The target is the N,N-dimethylformamidase beta subunit family domain-containing protein from Hyalangium, possibly a single domain of it.

Its sequence is: MRFVSAPEPRAREASLQGDPSWRKGRPASPGELHVSSSTQAARPGEHISVEVSARESAVVRAEVFRLGVYGGSGAAKVWSSEPITVSAQARCARAACPARQSFSFEISRDWEPGLYLVKVTRLDGLRSFTSLVVKERPPEEPRS

Our starting nanobody, numbered sequentially along the chain, is: EVQLVESGGGLVQAGGSLRLSCVASGIDFNLDFMAWYRQPPGNERDWVATIVKENTAYADSVKGRFTVSRDNAKNTLYLQMNSLEPEDTATYYCWDVLRDIWGQGTLVTVSS

Co-folded model of the target and the binder:
């Protein structure tokens, strides 16, 4: 019995440690703190631009987690930022607001496909998030 | 108090379909970040599907066969399961990800 469930390959399982901190923080109300990414889906090797909009200027930290079981933690952290200063943004009353980037990150080749959470936390604990689907790495293809 | 109650499980032959429901109860409830997990007999709980606002994601083993959806007017999360296989036999749980609330589960048995 125990031998059938022998330890999983260390390289695949041990590369991501579960991190329950993704749940922490107070959820932002509409307009207090908002996070959006340049795309909703991407592949390893792509860079993701993230915009953070805030009612008032603030300092935030950003973290990216892969959602899963992870021994009950629910996610594993795959990336984090240095502190980021975000400026208050005037409400955009017309069509699309101009795009802007508050920070960016690269989807590493080591990131498994799945659902990811991009979490932004203000220093006082207010948090907001967006999600991102990471797709399979493209298969090796001959050049056309 | 917020509670999640799954229903719609049962015995079905391989190739069949089932629709699971997860009804949320409590004060005004938003199902913006919900997931389905399953626990096969004698195994760990595995991720099945997640819905965040308009975005969905699925485990490779169920992609193309299962569809997660929600009806906020009814405070209900759904999992439509088509082309069921014996390997889909498990207790299915819904999870309110941000509140960290699990339902009690509904058993799905797929016979060969």
């Amino acid at each position: 019995m125990r031998f059938v469930s022998a330890p999983e390959p260390r390289a695949r399982e041990a590369s991501l440690q579960g991190d329950p901190s993704w749940r922490k923080g107070r959820p932002a109300s509409p307009g207090e703190l908002h996070v959006s990414s340049s795309t909703q889906a991407a592949r390893p090797g792509e860079h993701i631009s993230v915009e953070v909009s805030a009612r008032e200027s603030a300092v935030v930290r950003a973290e990216v987690f892969r959602l899963g079981v992870y021994g009950g933690s629910g996610a594993a952290k795959v990336w984090s930022s240095e502190p980021i200063t975000v400026s208050a943004q005037a409400r955009c009353a017309r069509a699309a607001c101009p795009a802007r980037q508050s920070f960016s990150f690269e989807i590493s080749r080591d990131w498994e496909p799945g659902l990811y959470l991009v979490k932004v936390t203000r220093l006082d604990g207010l948090r907001s998030f967006t999600s991102l689907v990471v797709k399979e790495r493209p298969p090796e293809e001959p050049r056309s | 108090e917020v509670q999640l109650v799954e229903s719609g499980g049962g015995l079905v032959q391989a190739g069949g379909s089932l629709r699971l429901s997860c009804v949320a109860s409590g004060i005004d409830f938003n199902l913006d970040f919900m997931a389905w997990y399953r626990q096969p007999p004698g195994n760990e709980r595995d991720w099945v599907a997640t819905i965040v606002k308009e975005n969905t994601a699925y485990a490779d083993s169920v992609k193309g066969r299962f569809t997660v959806s929600r009806d906020n007017a009814k405070n209900t999360l759904y999992l439509q399961m088509n082309s069921l296989e014996p390997e889909d036999t498990a207790t299915y749980y819904c999870w309110d990800v941000l509140r960290d609330i699990w339902g009690q589960g509904t058993l799905v048995t797929v016979s060969s």

Every structure and outcome you will hear about is a computed prediction, with no measurement behind it.

In round one the change is Ala57Gly, and affinity for the target will probably decrease. The binder's Ala57, in CDR2, only grazes the target's Val133. With glycine, the model no longer places the binder reliably. Removing the methyl group and loosening the backbone could both contribute, and the starting design remains the running best.

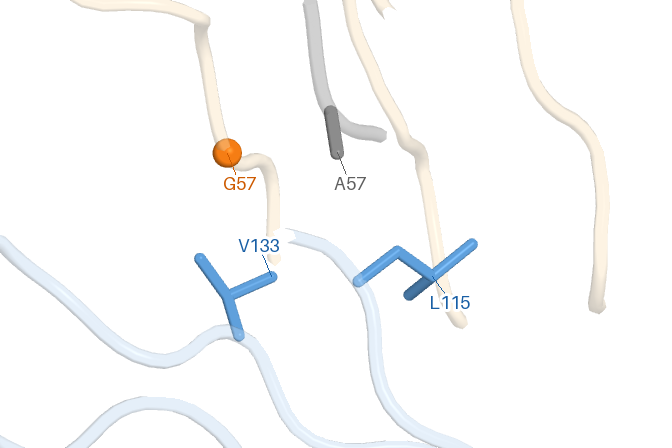
Ala57Gly beside Leu115 and Val133, with the old side chain in gray, the new in orange and target residues in blue. Only one of the repeated predictions is pictured each time, with dashes for its possible hydrogen bonds; some don't hold up in repeat predictions, and the text doesn't count them.

Round two gives us a binder carrying Thr50Glu, which is predicted to underperform the running best. Thr50, also in CDR2, rests against Leu115 on a target strand. The variant has no dependable pose, but we can infer that a longer, charged side chain is a poor neighbor for leucine. We keep threonine.

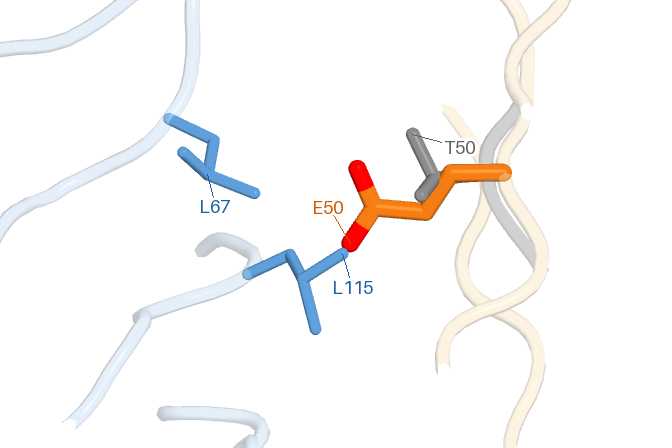
Thr50Glu overlaid on the earlier pose, with the target's Leu67 and Leu115.

For Thr56Val, in round three, predicted binding is lower. This CDR2 threonine has no lasting contact with the target, yet with valine the binder's placement becomes uncertain. The contacts don't explain that result, and we drop the change.

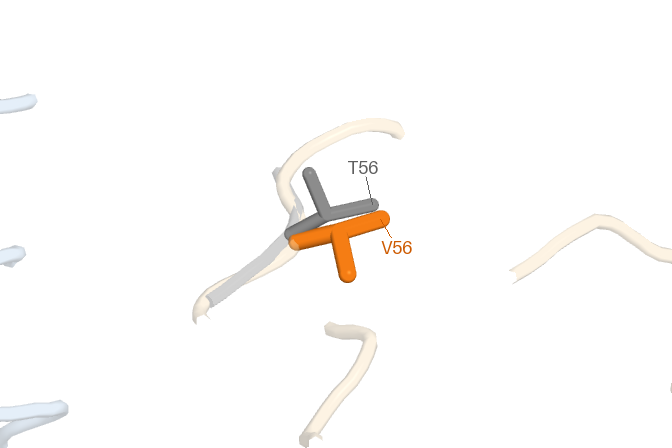
Thr56Val overlaid on the earlier pose, with no target residue near enough to draw.

With Thr50Val in round four, affinity will probably fall. You might expect valine to suit the target's Leu115, since it keeps threonine's shape and trades the hydroxyl for a methyl. Yet no convincing pose emerges. Taken with glutamate, this suggests that the position needs both threonine's compact size and its hydroxyl, so Thr50 stays.

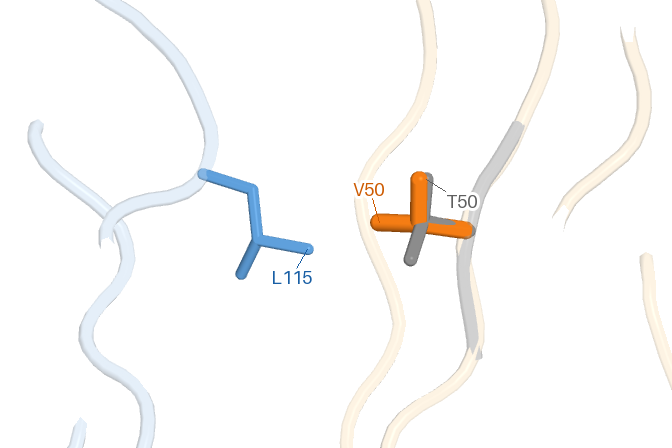
Thr50Val overlaid on the earlier pose, with the target's Leu115.

In round five the binder carries Phe33Tyr and Asn55Ser, and it is expected to bind less well than the running best. Phe33 in CDR1 lies against the target's Leu117, while Asn55 in CDR2 hydrogen-bonds to the target's Gln40. Tyrosine may put a hydroxyl into a greasy spot, and serine may be too short to reach the glutamine. The variant's pose is unresolved and the changes come together, so we can't assign blame. Neither is kept.

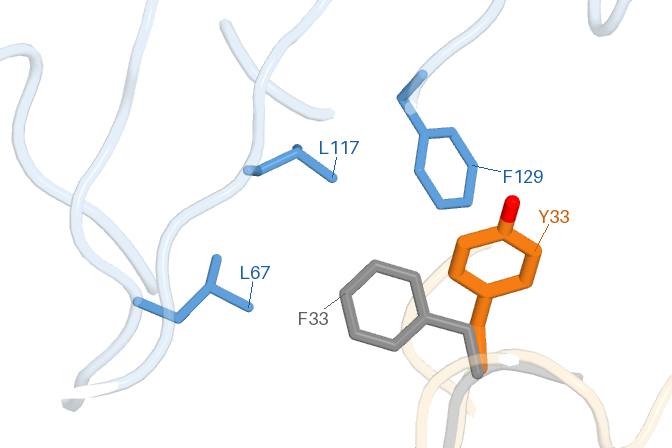
Phe33Tyr overlaid on the earlier pose, with the target's Leu67, Leu117 and Phe129.

For Thr56Tyr, in round six, computed binding is lower. As with valine, replacing a threonine that has no regular target partner leaves the pose in doubt. Perhaps it helps shape CDR2, though the contacts offer no evidence. The running best is unchanged.

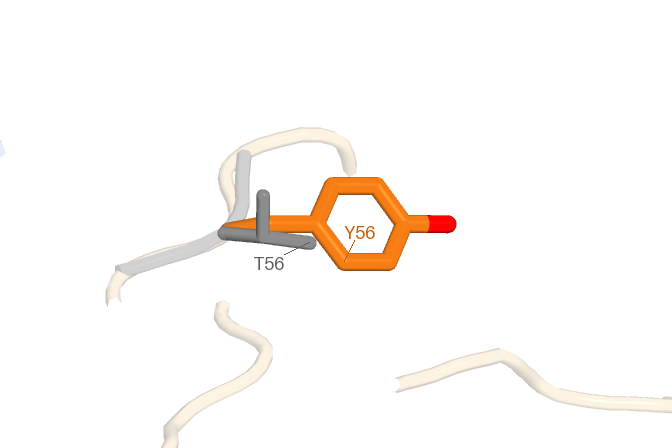
Thr56Tyr overlaid on the earlier pose, with no target residue within drawing range.

If we make Val97Phe, as in round seven, affinity will probably drop. Val97 in CDR3 brushes Trp22 and Arg23 on a target helix. A ring could in principle stack against either, but the model finds no trustworthy arrangement. There may be too little room, and we stay with valine.

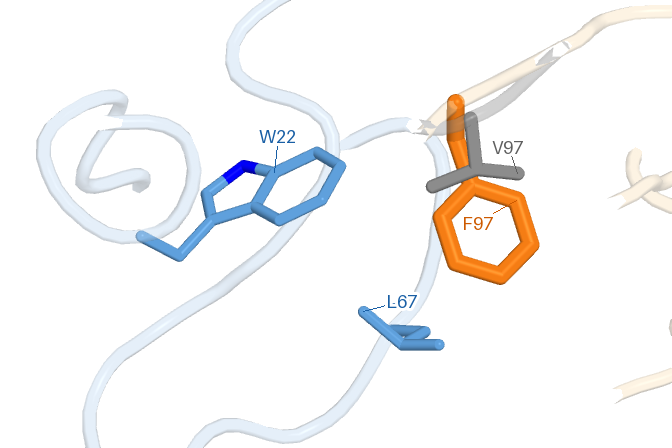
Val97Phe overlaid on the earlier pose, with the target's Trp22 and Leu67.

Round eight brings a binder with Glu54Gly, which is predicted to roughly match the running best. The pose shifts, but neither glutamate nor glycine at this CDR2 position holds a contact with the target. The side chain seems dispensable, and with nothing gained we leave Glu54 in place.

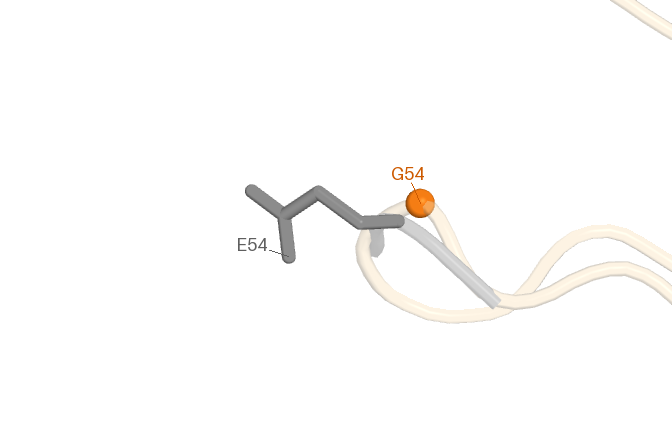
Glu54Gly with the old binder overlaid on the new pose, and no target residue close enough to draw.

For Trp95Ile, in round nine, modelled binding is lower. The binder's Trp95, in CDR3, leans on the target's Trp22, and with isoleucine the pose cannot be pinned down. A small, branched side chain presumably can't replace the broad face of an indole ring. Tryptophan stays.

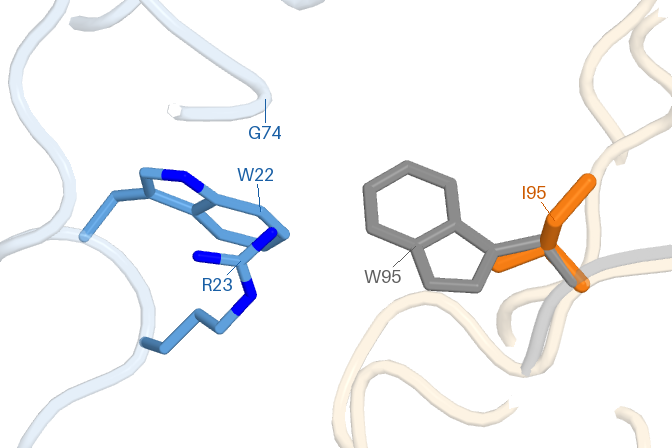
Trp95Ile overlaid on the earlier pose, with the target's Trp22, Arg23 and Gly74.

With Asn55Pro in round ten, affinity will probably decline. Proline has no amide side chain to hydrogen-bond with the target's Gln40, and it also restricts the CDR2 backbone. Either could account for the unreliable pose we get. The starting design is still the running best.

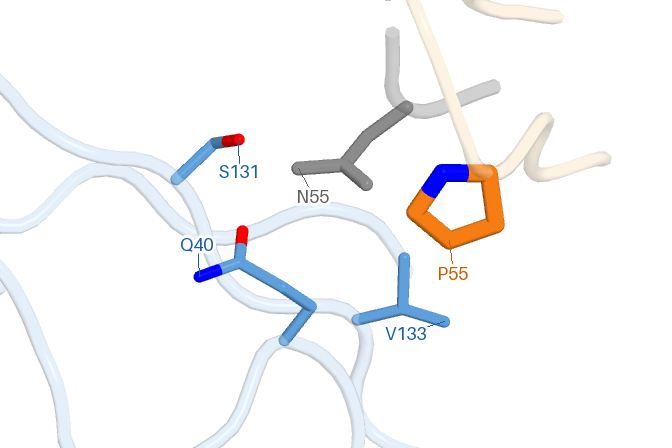
Asn55Pro with the target's Gln40, Ser131 and Val133.

In round eleven the binder carries Val52Trp, which is predicted to outperform the running best by a wide margin. Val52 in CDR2 only skims the target's Leu115 and Ser131, whereas tryptophan lies along Phe129, Thr130 and Ser131.

The pose shifts too, bringing in more of the framework. The binder's Glu44 now meets the target's Glu13 and hydrogen-bonds to its backbone, and the binder's Asp46 forms a salt bridge with the target's Arg12. The binder's Asp60 loses an unfavorable approach to the target's like-charged Glu136, while Trp95 gives up its contact with the target's Trp22. So the gain may owe as much to reseating the binder as to the new ring. This becomes the running best.

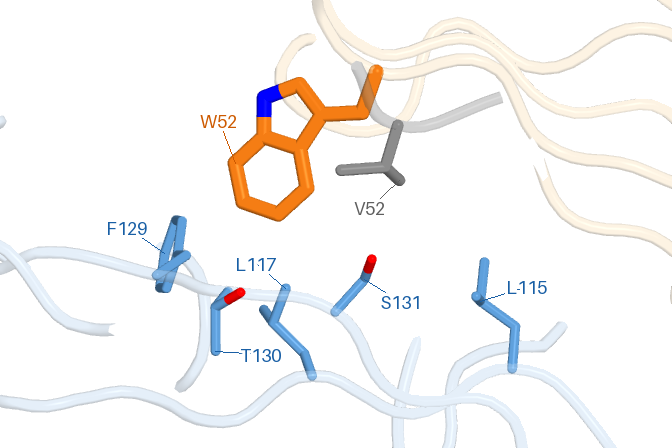
Val52Trp with the target's Leu115, Leu117, Phe129, Thr130 and Ser131.

For Trp95Leu, in round twelve, predicted binding is much lower. In our new running best, Trp95 sits against the target's Leu67 and Gly74. Leucine is hydrophobic too, but like isoleucine it yields no settled pose, which suggests that greasiness alone is insufficient here. We keep Trp95.

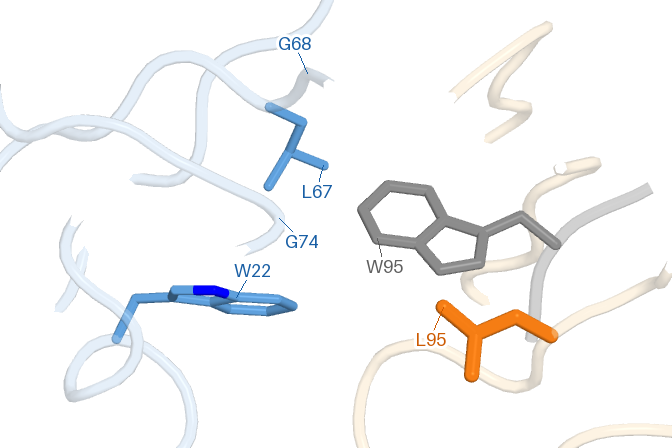
Trp95Leu with the target's Trp22, Leu67, Gly68 and Gly74.

When round thirteen combines Trp52Val with Val97Ser, affinity will probably decrease. The binder adopts a different pose. The restored Val52 touches the target's Leu67, Leu115 and Ser131 and makes a backbone hydrogen bond to Ser131, but the contacts with Phe129 and Thr130 are gone. Ser97 keeps valine's contact with the target's Trp22 and adds a backbone hydrogen bond to Arg23. Undoing the earlier gain at position 52 is a plausible cause, though we can't separate it from the serine. Both changes are dropped.

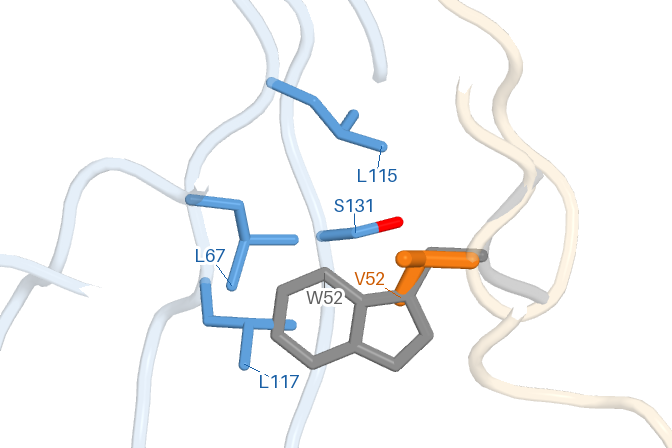
Trp52Val with the old binder overlaid on the new pose, beside the target's Leu67, Leu115, Leu117 and Ser131.

Round fourteen gives us a binder carrying Trp52Gln, which is expected to bind better than the running best. Tryptophan's packing along the target's Phe129 to Ser131 gives way to a hydrogen bond from glutamine to Ser131, and the binder's Glu44 picks up the target's Ala11. So a big ring is not required. Both residues reach farther than valine, and glutamine's amide may be the better match for a polar serine. We carry Gln52 forward.

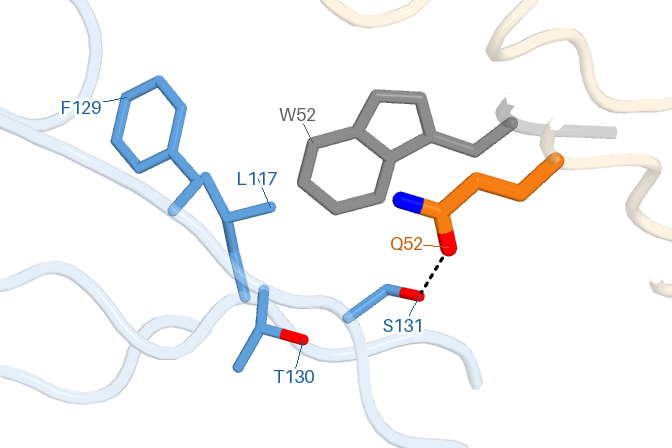
Trp52Gln with the target's Leu117, Phe129, Thr130 and Ser131.

For Trp95Tyr, in round fifteen, computed binding is far lower. Trp95 now bridges the target's Trp22 and Leu67, and tyrosine, although aromatic, leaves the model unsure where the binder sits. With isoleucine and leucine also faring worse, the likely requirement is tryptophan's full double ring. It stays.

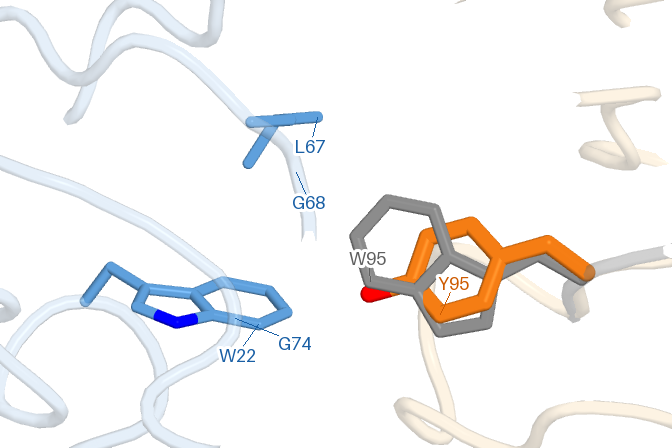
Trp95Tyr overlaid on the earlier pose, with the target's Trp22, Leu67, Gly68 and Gly74.

With Ala57Leu and Asp100Asn together in round sixteen, affinity will probably increase. Where alanine hardly reaches the target's Val133, leucine presses against both Val133 and Gln40. In CDR3, Asp100 has a salt bridge with the target's Arg23. Asparagine gives that up but stays against Arg23, touches Trp22 and hydrogen-bonds to the backbone of Gly72.

Elsewhere, the binder's Asn55 regains its hydrogen bond to Gln40, Leu98 makes a backbone hydrogen bond to Arg23, and Trp102 meets the target's Val69. The binder's Lys63 is also no longer close to the target's like-charged Lys135. A closer overall fit seems to outweigh the lost salt bridge, but neither change can claim the credit alone. Both enter the running best.

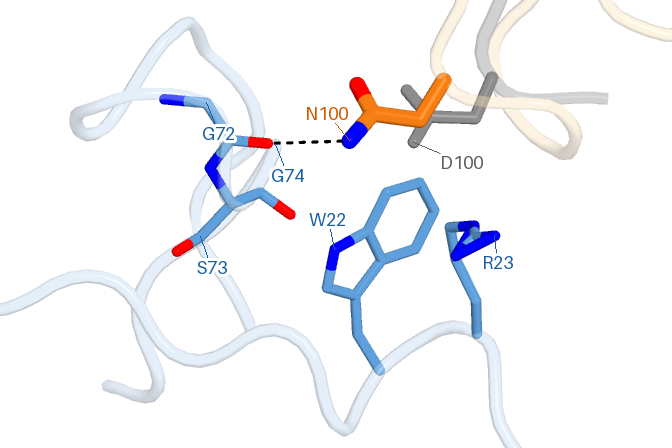
Asp100Asn with the target's Trp22, Arg23, Gly72, Ser73 and Gly74.

In round seventeen the binder carries Arg99Gly, and its predicted binding is about level with the running best. Arg99 in CDR3 makes only glancing contact with the target's Arg23, while glycine forms a backbone hydrogen bond to it. You might expect a benefit from separating two positive charges, but none shows, so we retain Arg99.

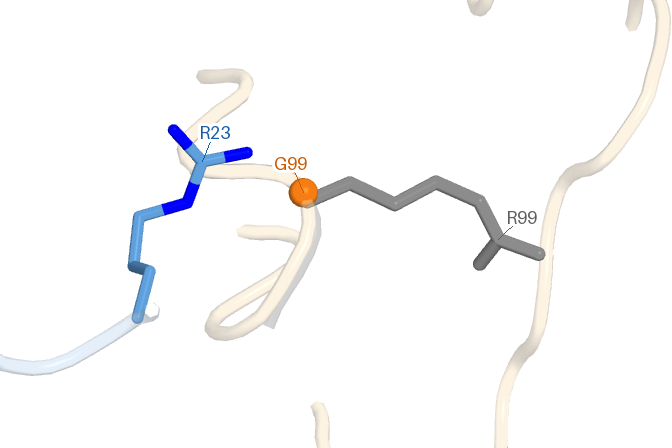
Arg99Gly with the target's Arg23.

For Phe33Val, in round eighteen, modelled binding is sharply lower. Phe33 covers the target's Leu117 and Phe129, and valine holds no contact with the target at all. The losses spread: the binder's Glu44 loses its hydrogen bond to the Arg12 backbone and its packing against Glu13, and Trp95 parts from Trp22. The ring appears to brace the wider interface, and we keep it.

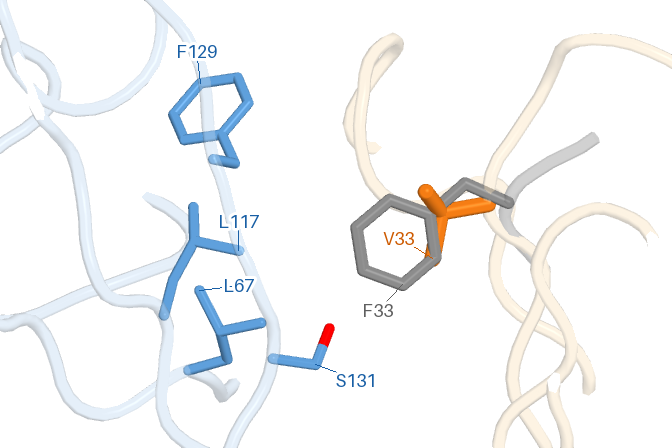
Phe33Val with the target's Leu67, Leu117, Phe129 and Ser131.

The best design overall is therefore the one from round sixteen, which differs from the start by Val52Gln, Ala57Leu and Asp100Asn. It has a confidently modelled interface and is predicted to bind far better than the starting nanobody.

Its sequence is: EVQLVESGGGLVQAGGSLRLSCVASGIDFNLDFMAWYRQPPGNERDWVATIQKENTLYADSVKGRFTVSRDNAKNTLYLQMNSLEPEDTATYYCWDVLRNIWGQGTLVTVSS

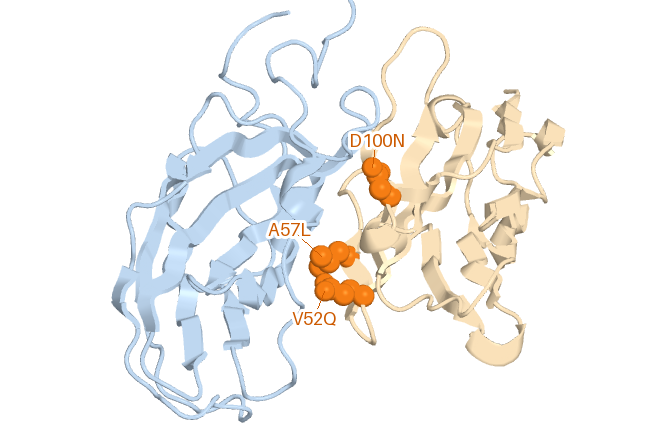
The whole final complex, with the target in pale blue, the binder in pale orange and side chains that differ from the start as orange spheres.

So what does this target want from a binder? The predictions favor large rings on its hydrophobic surface: phenylalanine at binder position 33 over Leu117 and Phe129, and tryptophan at 95 against Trp22, Leu67 and Gly74. Around those, they favor a compact threonine at 50 beside Leu115, and amides at 52 and 55 that hydrogen-bond to Ser131 and Gln40. Leucine at 57, reaching Val133, and asparagine at 100, beside Trp22, Arg23 and Gly72, are favored as a pair.

The binder's framework contributes as well, although these positions were never varied. Glu44 and Asp46 engage the target's loop from Ala11 to Glu13, while Tyr37, Arg45, Trp47 and Trp102 rest on its strands.

The predictions argue against shrinking the rings at 33 or 95, putting glutamate or valine at 50, proline at 55, glycine at 57 or a bulky ring at 97. They also favor leaving Thr56 alone, despite its lack of target contacts, whereas glycine at 54 or 99 makes little predicted difference.